# A nanobody against the transcriptional regulator ImmR

The nanobody covers a largely helical surface of ImmR, a helix-turn-helix transcriptional regulator from Pseudomonadota. There, helices end in short loops that expose backbone carbonyls among polar, acidic and hydrophobic side chains. All structures and effects on binding here come from a structure prediction model, so they are plausible estimates rather than measurements.

Target: MNINHEEINRRIGRAIAQYRQQSGLTQEQVAEKLQIGNEAVSRMERGLIMPNVVRLLELAEIFDCTAAELLAESSPRLFDKTHHVHTAIASLAENDRQLMLHFLERFAHRLQQA

Starting nanobody: QVQLQESGGGLVQAGGSLRLSCAASGSDFEIYRMGWYRQAPGKEREFVATINRSLITFYADSVKGRFTISRDNAKNTVYLQMNSLKPEDTAVYYCAVRERYRGPSGVTDEYWGQGTQVTVSS

Co-folded model of the target and the binder:
Amino acid sequence: MNINHEEINRRIGRAIAQYRQQSGLTQEQVAEKLQIGNEAVSRMERGLIMPNVVRLLELAEIFDCTAAELLAESSPRLFDKTHHVHTAIASLAENDRQLMLHFLERFAHRLQQA
Amino acid sequence: QVQLQESGGGLVQAGGSLRLSCAASGSDFEIYRMGWYRQAPGKEREFVATINRSLITFYADSVKGRFTISRDNAKNTVYLQMNSLKPEDTAVYYCAVRERYRGPSGVTDEYWGQGTQVTVSS
Repeated sequence: MNINHEEINRRIGRAIAQYRQQSGLTQEQVAEKLQIGNEAVSRMERGLIMPNVVRLLELAEIFDCTAAELLAESSPRLFDKTHHVHTAIASLAENDRQLMLHFLERFAHRLQQA
Repeated sequence: QVQLQESGGGLVQAGGSLRLSCAASGSDFEIYRMGWYRQAPGKEREFVATINRSLITFYADSVKGRFTISRDNAKNTVYLQMNSLKPEDTAVYYCAVRERYRGPSGVTDEYWGQGTQVTVSS
């Protein structure tokens, strides 16, 4: 097992900061809503503390995202980072899904031959 | 392109109430956050209130307990109920919305209204 806890904390912290900034919220606003100190939000974003599962769910609700999206930024696996693409494709009718997947495969292949 | 139509501003006596509305149209994606900002003459634009699709709200300290933000997700419309108005609330009020892209870019487009004047007389 090669899980680096400090690296995971740092990646989750960056994801929290990115989603907070995209939401247009300050650390103070998030801290107030969560009823925690401003320093706690700052430490979380810097990867100095690990949010528990309940905290991740609360942050996801505040940021209009899912806990899975926050966790996906901490994962090195490409599948975790492309969840939103998977969701978009799954919503298509079968024929359209096949067309989109075919296009993506050909396009990705073309980009590899740059 | 998201277009914003604000309404509800005007002149009111101190202690009075106004209700602002802002309707968003032309969005190809979900509008995940809607809010209000204001700018008084000679001052920087300041945050007033924001609300997300789950109806979680945030308010500036100066308006807590007096202003209430709400939204109708079906109509993509945000409202600001302003009660117990003070002369210090006099400003141009701007509607702002954030549209969420589902792509890997992570870029979030932010759109602003033209503003509506609110004037609170003593």

Numbering is sequential along each chain, with no antibody scheme. In the starting model, the binder's Tyr32 and Arg98 hydrogen-bond to the backbone of the target's Gln22, and CDR2 lies across the target's Lys33, Glu61 and Ile62. Every mutation is in the binder, and each design is compared with the working design, the best so far.

## Design 1

Arg102Lys/Thr108Ser, both in CDR3, leaves predicted affinity about the same. Arg102 only grazes the target's His84, and lysine finds no lasting partner. Serine brushes the target's Gln22 as lightly as threonine does. These conservative swaps have little to disturb, and the starting nanobody remains the working design.

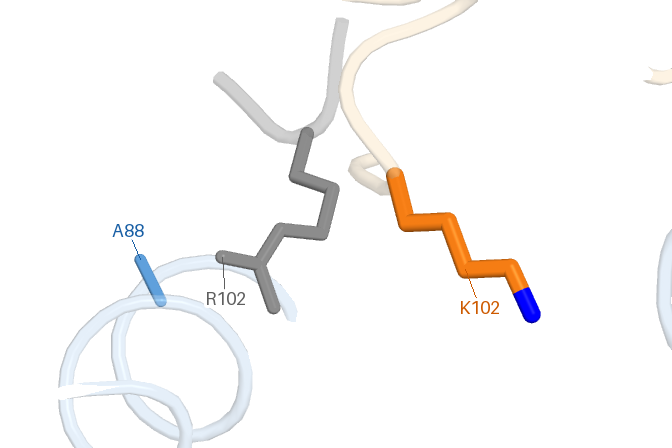
Arg102Lys near the target's Ala88, with the old side chain gray, the new one orange and target residues blue. These views use one predicted model apiece and draw its polar contacts as dashes; the text goes by what most predictions agree on, which may be fewer bonds.

## Design 2

With Asn52Gln/Arg98Leu, predicted binding is weaker. Asn52 in CDR2 normally hydrogen-bonds to the backbone of the target's Glu61 and Ile62, and Arg98 in CDR3 to that of Gln22. Glutamine may overreach, and leucine has no side-chain donor. The model cannot place this variant reliably, so both explanations are inferences.

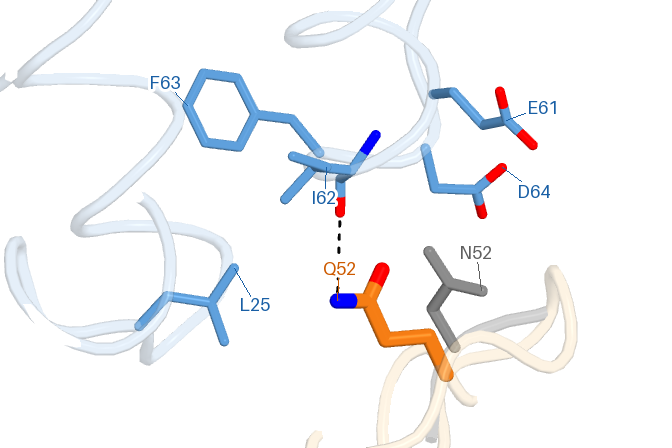
Asn52Gln beside the target's Glu61, Ile62 and Asp64.

## Design 3

Arg33Ile/Thr57Ile/Gly103Gln ranks lower. Arg33 in CDR1 bridges the backbone of the target's Ser23 and Ile62, which isoleucine cannot do. Thr57 in CDR2 bonds to the target's Lys33 through its main chain, and Gly103 in CDR3 merely skims His84. Losing the arginine is the likeliest cost, though the new pose is uncertain.

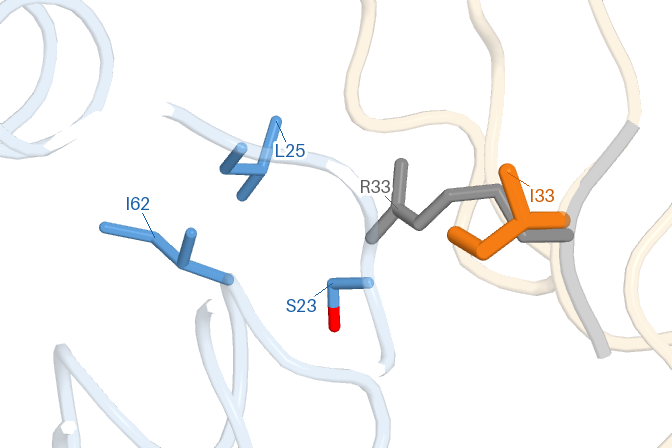
Arg33Ile with the target's Ser23, Leu25 and Ile62.

## Design 4

Asn52Glu/Arg98Thr/Arg100His is predicted to weaken binding greatly. No dependable pose emerges, but glutamate would replace a hydrogen-bond donor with a negative charge beside the target's Glu61 and Asp64. Threonine is probably too short to reach the target's Gln22. Arg100 in CDR3 has only glancing contacts to lose here.

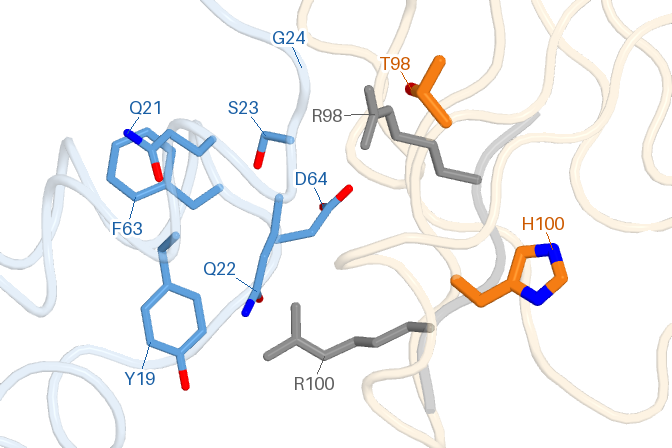
Arg100His and Arg98Thr laid onto the earlier pose, near the target's Tyr19, Gln22 and Asp64.

## Design 5

For Asn52Lys/Arg98Asn/Arg102Ser, predicted affinity falls sharply. The binder again gives up the backbone hydrogen bonds of Asn52 and Arg98, along with a marginal contact at 102, and its placement becomes unclear. Lysine might seem suited to acidic neighbors, but it probably cannot copy the geometry of a short amide.

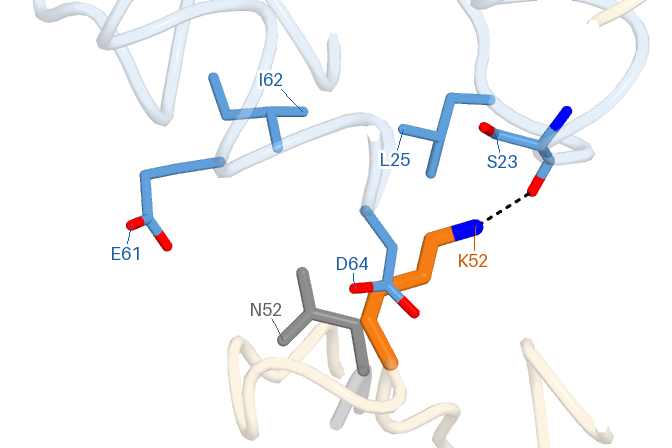
Asn52Lys next to the target's Glu61, Ile62 and Asp64.

## Design 6

Ser54Asn/Arg102Pro/Ser105Pro is predicted to strengthen binding. In CDR2, Asn54 reaches the backbone of the target's Glu61, turning serine's faint contact into a hydrogen bond. In CDR3, Pro105 rests against the target's Gln18, Tyr19 and Glu73, where serine had no stable partner. Pro102 makes no lasting contact, though the prolines may stiffen the loop. The binder's Tyr32 and Thr108 also settle against the target's Gln22. The three contributions cannot be separated, and all enter the working design.

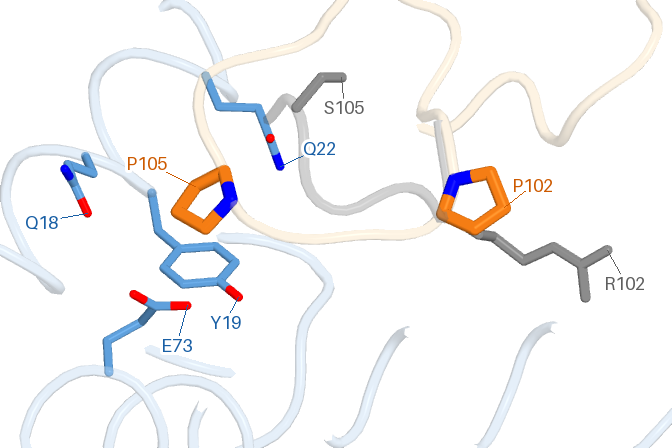
Ser105Pro and Arg102Pro, with the old binder laid onto the new pose, near the target's Gln18, Tyr19 and Glu73.

## Design 7

Asn52Arg/Pro105Leu ranks much lower. Arginine is probably too long for the backbone site that Asn52 occupies on the target's Glu61 and Ile62, while leucine removes the proline ring lying against Tyr19. With no trustworthy pose to inspect, either mutation could be responsible.

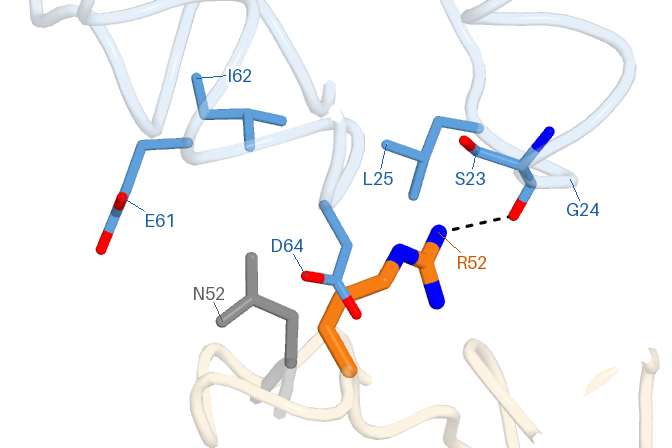
Arg52 of Asn52Arg among the target's Leu25, Glu61, Ile62 and Asp64.

## Design 8

With Tyr32Phe/Arg53Thr, predicted affinity rises. Phe32 in CDR1 gives up tyrosine's hydrogen bonds but keeps its ring against the target's Gln22, Ser23 and Asp64. In CDR2, Arg53 only leans on that aspartate, whereas Thr53 hydrogen-bonds to it through both backbone and side chain. The binder's Arg100 trades a salt bridge with the target's Glu69 for packing on Asp64, and the binder's Glu30 now lies near Asp64 too. Threonine's fit plausibly helps, although neither mutation is tested alone. Both are carried forward.

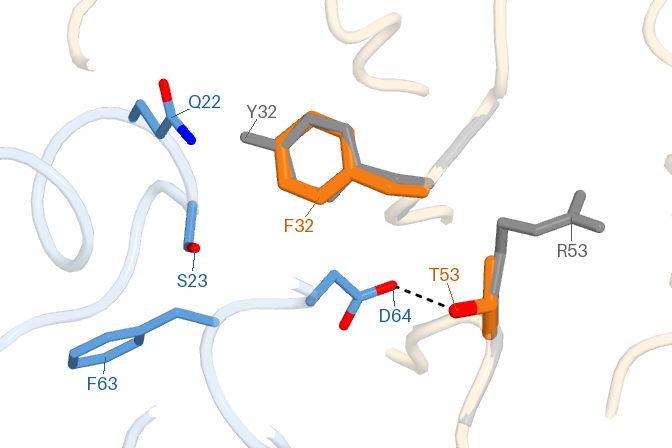
Tyr32Phe and Arg53Thr around the target's Gln22, Ser23 and Asp64.

## Design 9

Predicted binding is far weaker for Arg33His/Arg98Ser/Arg100Tyr. In the working design these arginines all donate hydrogen bonds to the target's backbone, at Ser23 and Ile62, at Gln22, and at Asp64 respectively. The replacements lack arginine's full charge and flexible reach, which may be why the model settles on no clear pose.

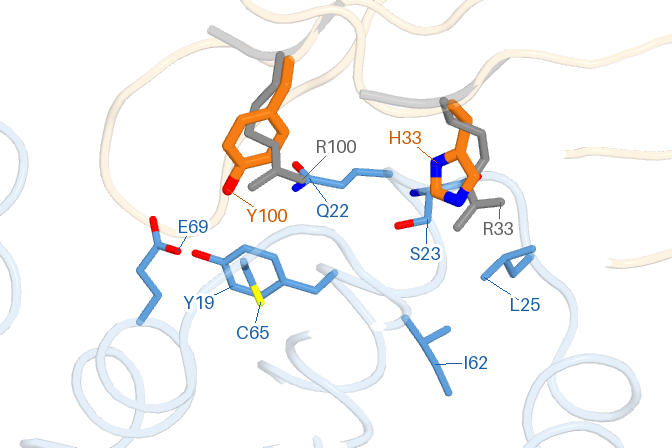
Arg100Tyr and Arg33His laid onto the earlier pose, near the target's Tyr19, Ser23 and Ile62.

## Design 10

Arg98Lys/Gly106Phe, in CDR3, ranks about level with the working design. Lysine keeps the bond to the backbone of the target's Gln22, suggesting that a long, positive donor is what this position needs. Phe106 packs against the target's Tyr19 and Gln22 but loses glycine's backbone hydrogen bond. As the pose shifts, the binder's Thr108 gains a bond to Gln22, while Phe32 and Pro105 lose some packing. The trades seem to cancel, and neither mutation is kept.

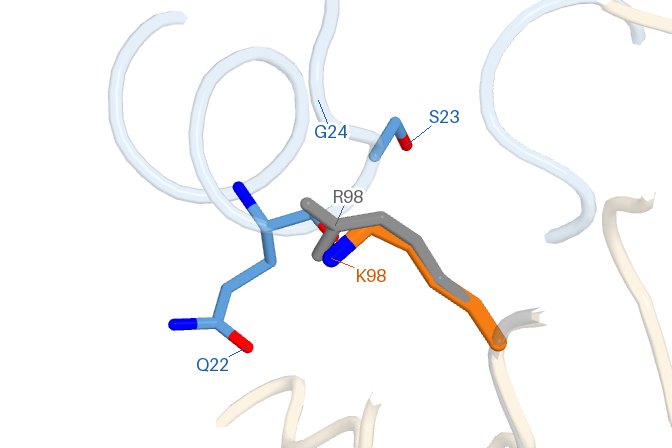
Arg98Lys by the target's Gln22, Ser23 and Gly24, with the old binder laid onto the new pose.

## Design 11

With Ile56Leu/Arg98Thr, predicted affinity drops steeply. Leu56 in CDR2 exchanges packing on the target's Lys33 for Ile62, and Thr98 loses steady contact altogether. The nanobody shifts, and its Arg33 leaves the target's Leu25 and Ile62, bonding to the Gln22 backbone that Arg98 has vacated. This suggests that a long donor at 98 helps hold the whole pose, though leucine may share the blame.

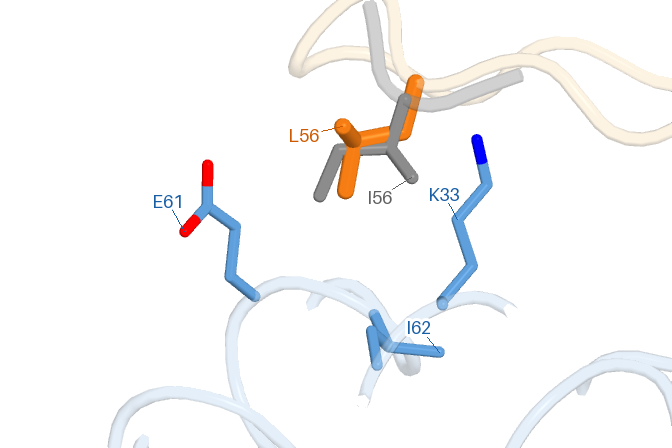
Ile56Leu against the target's Lys33, Glu61 and Ile62.

## Design 12

Arg33Met/Pro105Asn/Thr108His is predicted to weaken binding. Methionine is long but cannot make arginine's backbone bonds, and it just grazes the target's Ser23. Asn105 lets go of the target's Gln18 and Tyr19, and His108 scarcely meets Gln22. The pose moves, costing the binder's Phe32 and Arg100 some packing as well.

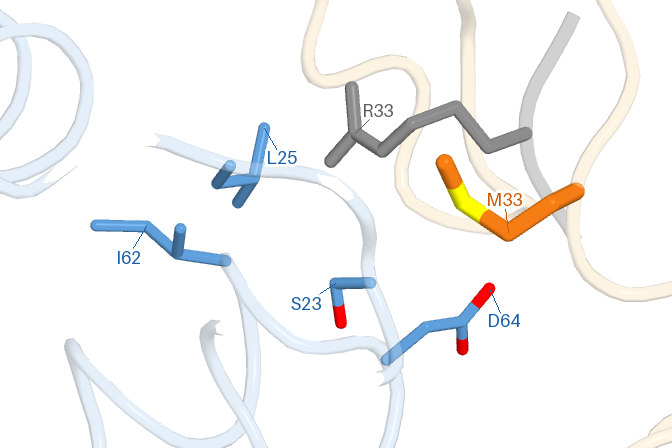
Arg33Met near the target's Ser23, Leu25 and Ile62.

## Design 13

Glu30Arg, in CDR1, makes predicted binding stronger. The glutamate sits close to the like charge of the target's Asp64, whereas arginine forms a salt bridge with it and a hydrogen bond to its backbone. The binder's Arg100 shifts its packing from Asp64 to the target's Tyr19. This lone mutation earns the credit, most plausibly by turning repulsion into attraction, and it joins the working design.

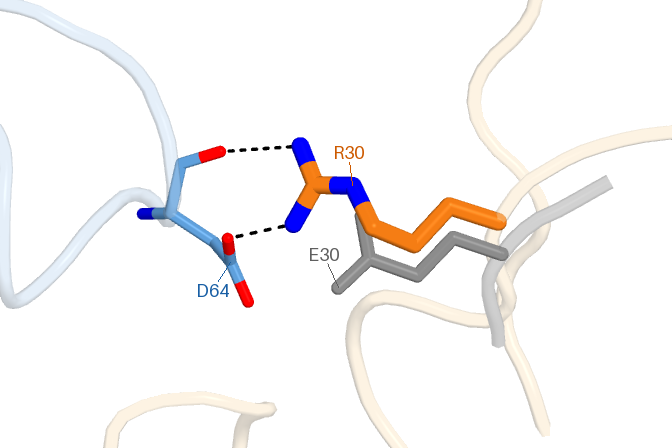
Glu30Arg beside the target's Asp64.

## Design 14

Tyr101Arg/Thr108Val, both in CDR3, ranks higher and becomes the working design. Neither residue at 101 holds a contact with the target, and valine packs against the target's Gln22 as threonine does. The contacts do not explain the gain.

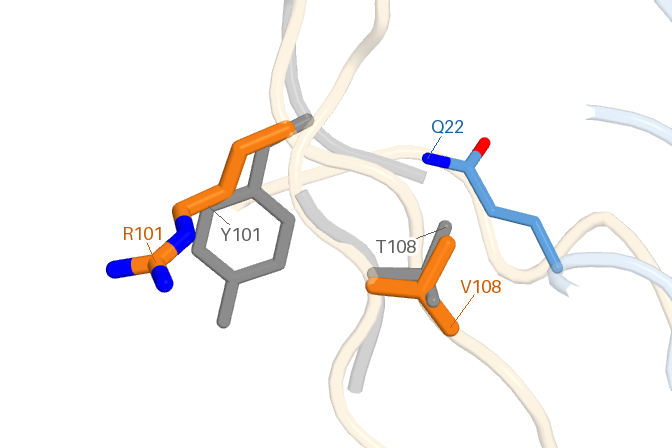
Thr108Val and Tyr101Arg, with the target's Gln22.

## Design 15

Ile56Val leaves predicted binding essentially unchanged. The smaller branched side chain still lies on the target's Lys33 and Ile62, and also meets Glu61. Isoleucine's extra carbon seems dispensable, but the working design stays as it is.

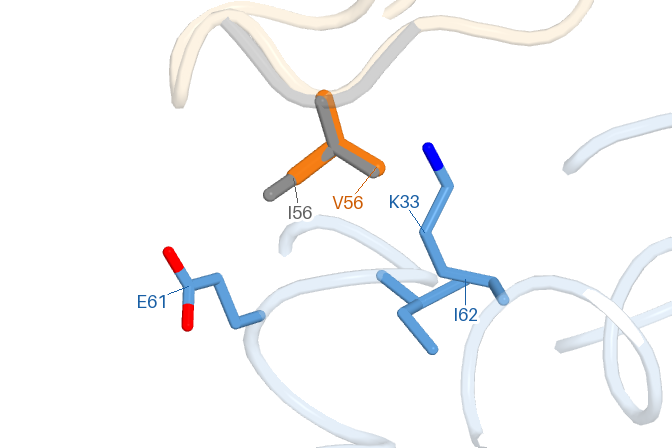
Ile56Val on the target's Lys33, Glu61 and Ile62.

## Design 16

For Phe58Ala/Arg100Ser, predicted affinity falls a long way. Phe58 in CDR2 covers the target's Leu25, Gln29, Lys33 and Ile62, of which alanine retains only Gln29. By now Arg100 packs on the target's Tyr19 and hydrogen-bonds to Gln22 and the backbone of Phe63 and Asp64, and serine keeps none of this. Both losses probably matter, and a new bond from the binder's Arg98 to the target's Gln21 backbone does not offset them.

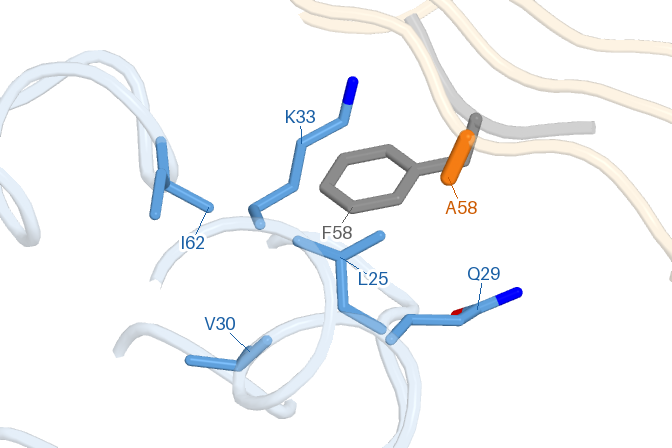
Phe58Ala over the target's Leu25, Gln29, Lys33 and Ile62.

## Design 17

Phe29Tyr/Pro104Ser makes no clear difference to predicted affinity and is not kept. Position 29 in CDR1 has no steady contact with either ring. In CDR3, Ser104 gives up proline's packing on the target's His84 for fleeting contacts around Tyr19 and Glu73, apparently at little cost.

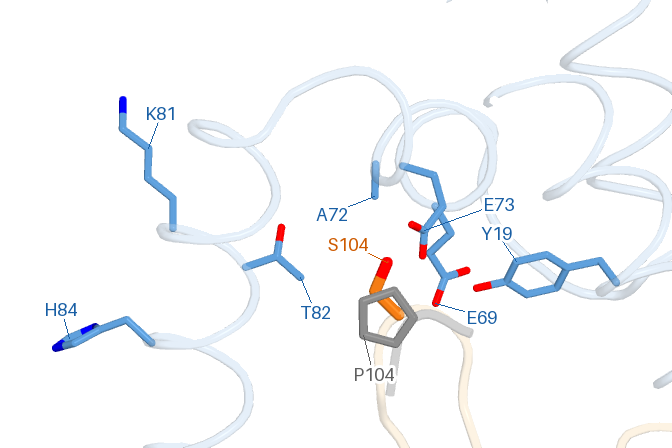
Pro104Ser near the target's Tyr19, Glu73 and His84.

## Design 18

Pro104Ser alone also ranks about the same, and proline stays. This time the serine hydrogen-bonds to the target's Glu73 in place of the packing on His84. The position appears to accept either interaction.

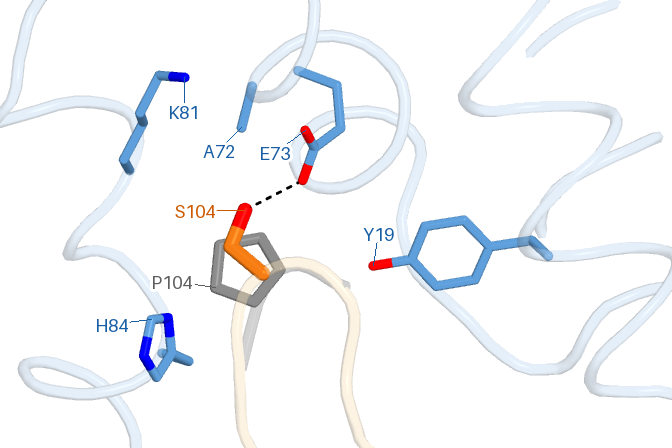
Pro104Ser with the target's Glu73, Lys81 and His84.

## Design 19

Phe32Tyr/Arg100Lys/Pro105Leu is predicted to weaken binding considerably. Tyr32 regains a bond to the backbone of the target's Gln22 but stops packing against that residue. Lys100 keeps the charge yet loses arginine's hydrogen bonds, probably because one amine cannot span the partners of a broad guanidinium group. Leu105 only skims the target's Gln18 and Gln22, leaving Tyr19. The individual costs remain unresolved.

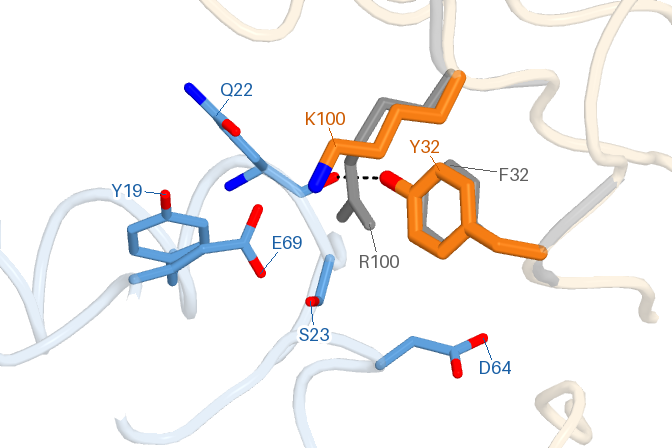
Arg100Lys and Phe32Tyr, with the old binder laid onto the new pose, near the target's Tyr19, Gln22 and Asp64.

## What the predictions favor

Design 14 is the best overall, ranking far above the start with a confidently modelled interface. It carries Glu30Arg/Tyr32Phe/Arg53Thr/Ser54Asn/Tyr101Arg/Arg102Pro/Ser105Pro/Thr108Val.

Final nanobody: QVQLQESGGGLVQAGGSLRLSCAASGSDFRIFRMGWYRQAPGKEREFVATINTNLITFYADSVKGRFTISRDNAKNTVYLQMNSLKPEDTAVYYCAVRERRPGPPGVVDEYWGQGTQVTVSS

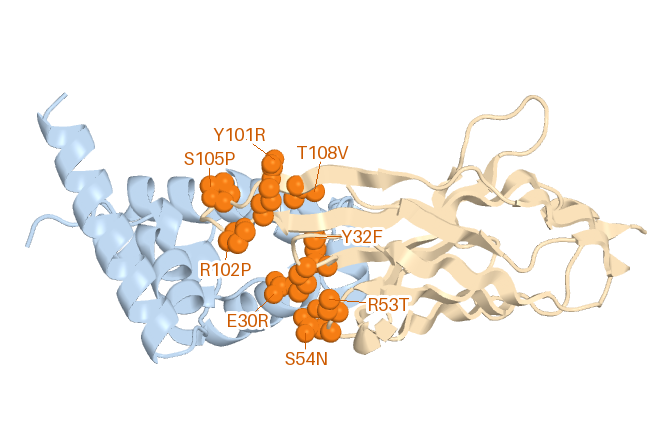
The final complex, with the target pale blue, the binder pale orange and the side chains that differ from the start as orange spheres.

The predictions favor hydrogen-bond donors aimed at the target's exposed backbone at Gln22 and Ser23, and from Glu61 to Asp64. The binder supplies arginines at 33 and 100, arginine or possibly lysine at 98, and short amides at 52 and 54. The target's Asp64 is well served by the binder's Arg30 and the small, polar Thr53.

Packing completes the interface. The binder's Phe58 covers the target's Leu25 and Ile62, with isoleucine or valine beside it at 56. The binder's Phe32 and Val108 meet the target's Gln22, and Pro105 lies on its Gln18 and Tyr19. Binder positions 29 and 104 look more permissive.

The predictions disfavor an acidic side chain near the target's Asp64, longer residues at binder position 52, short or nonpolar replacements for the anchoring arginines, lysine at 100, and the loss of Phe58 or Pro105. Only the charge effect at position 30 is isolated; the other cautions rest on combined mutations.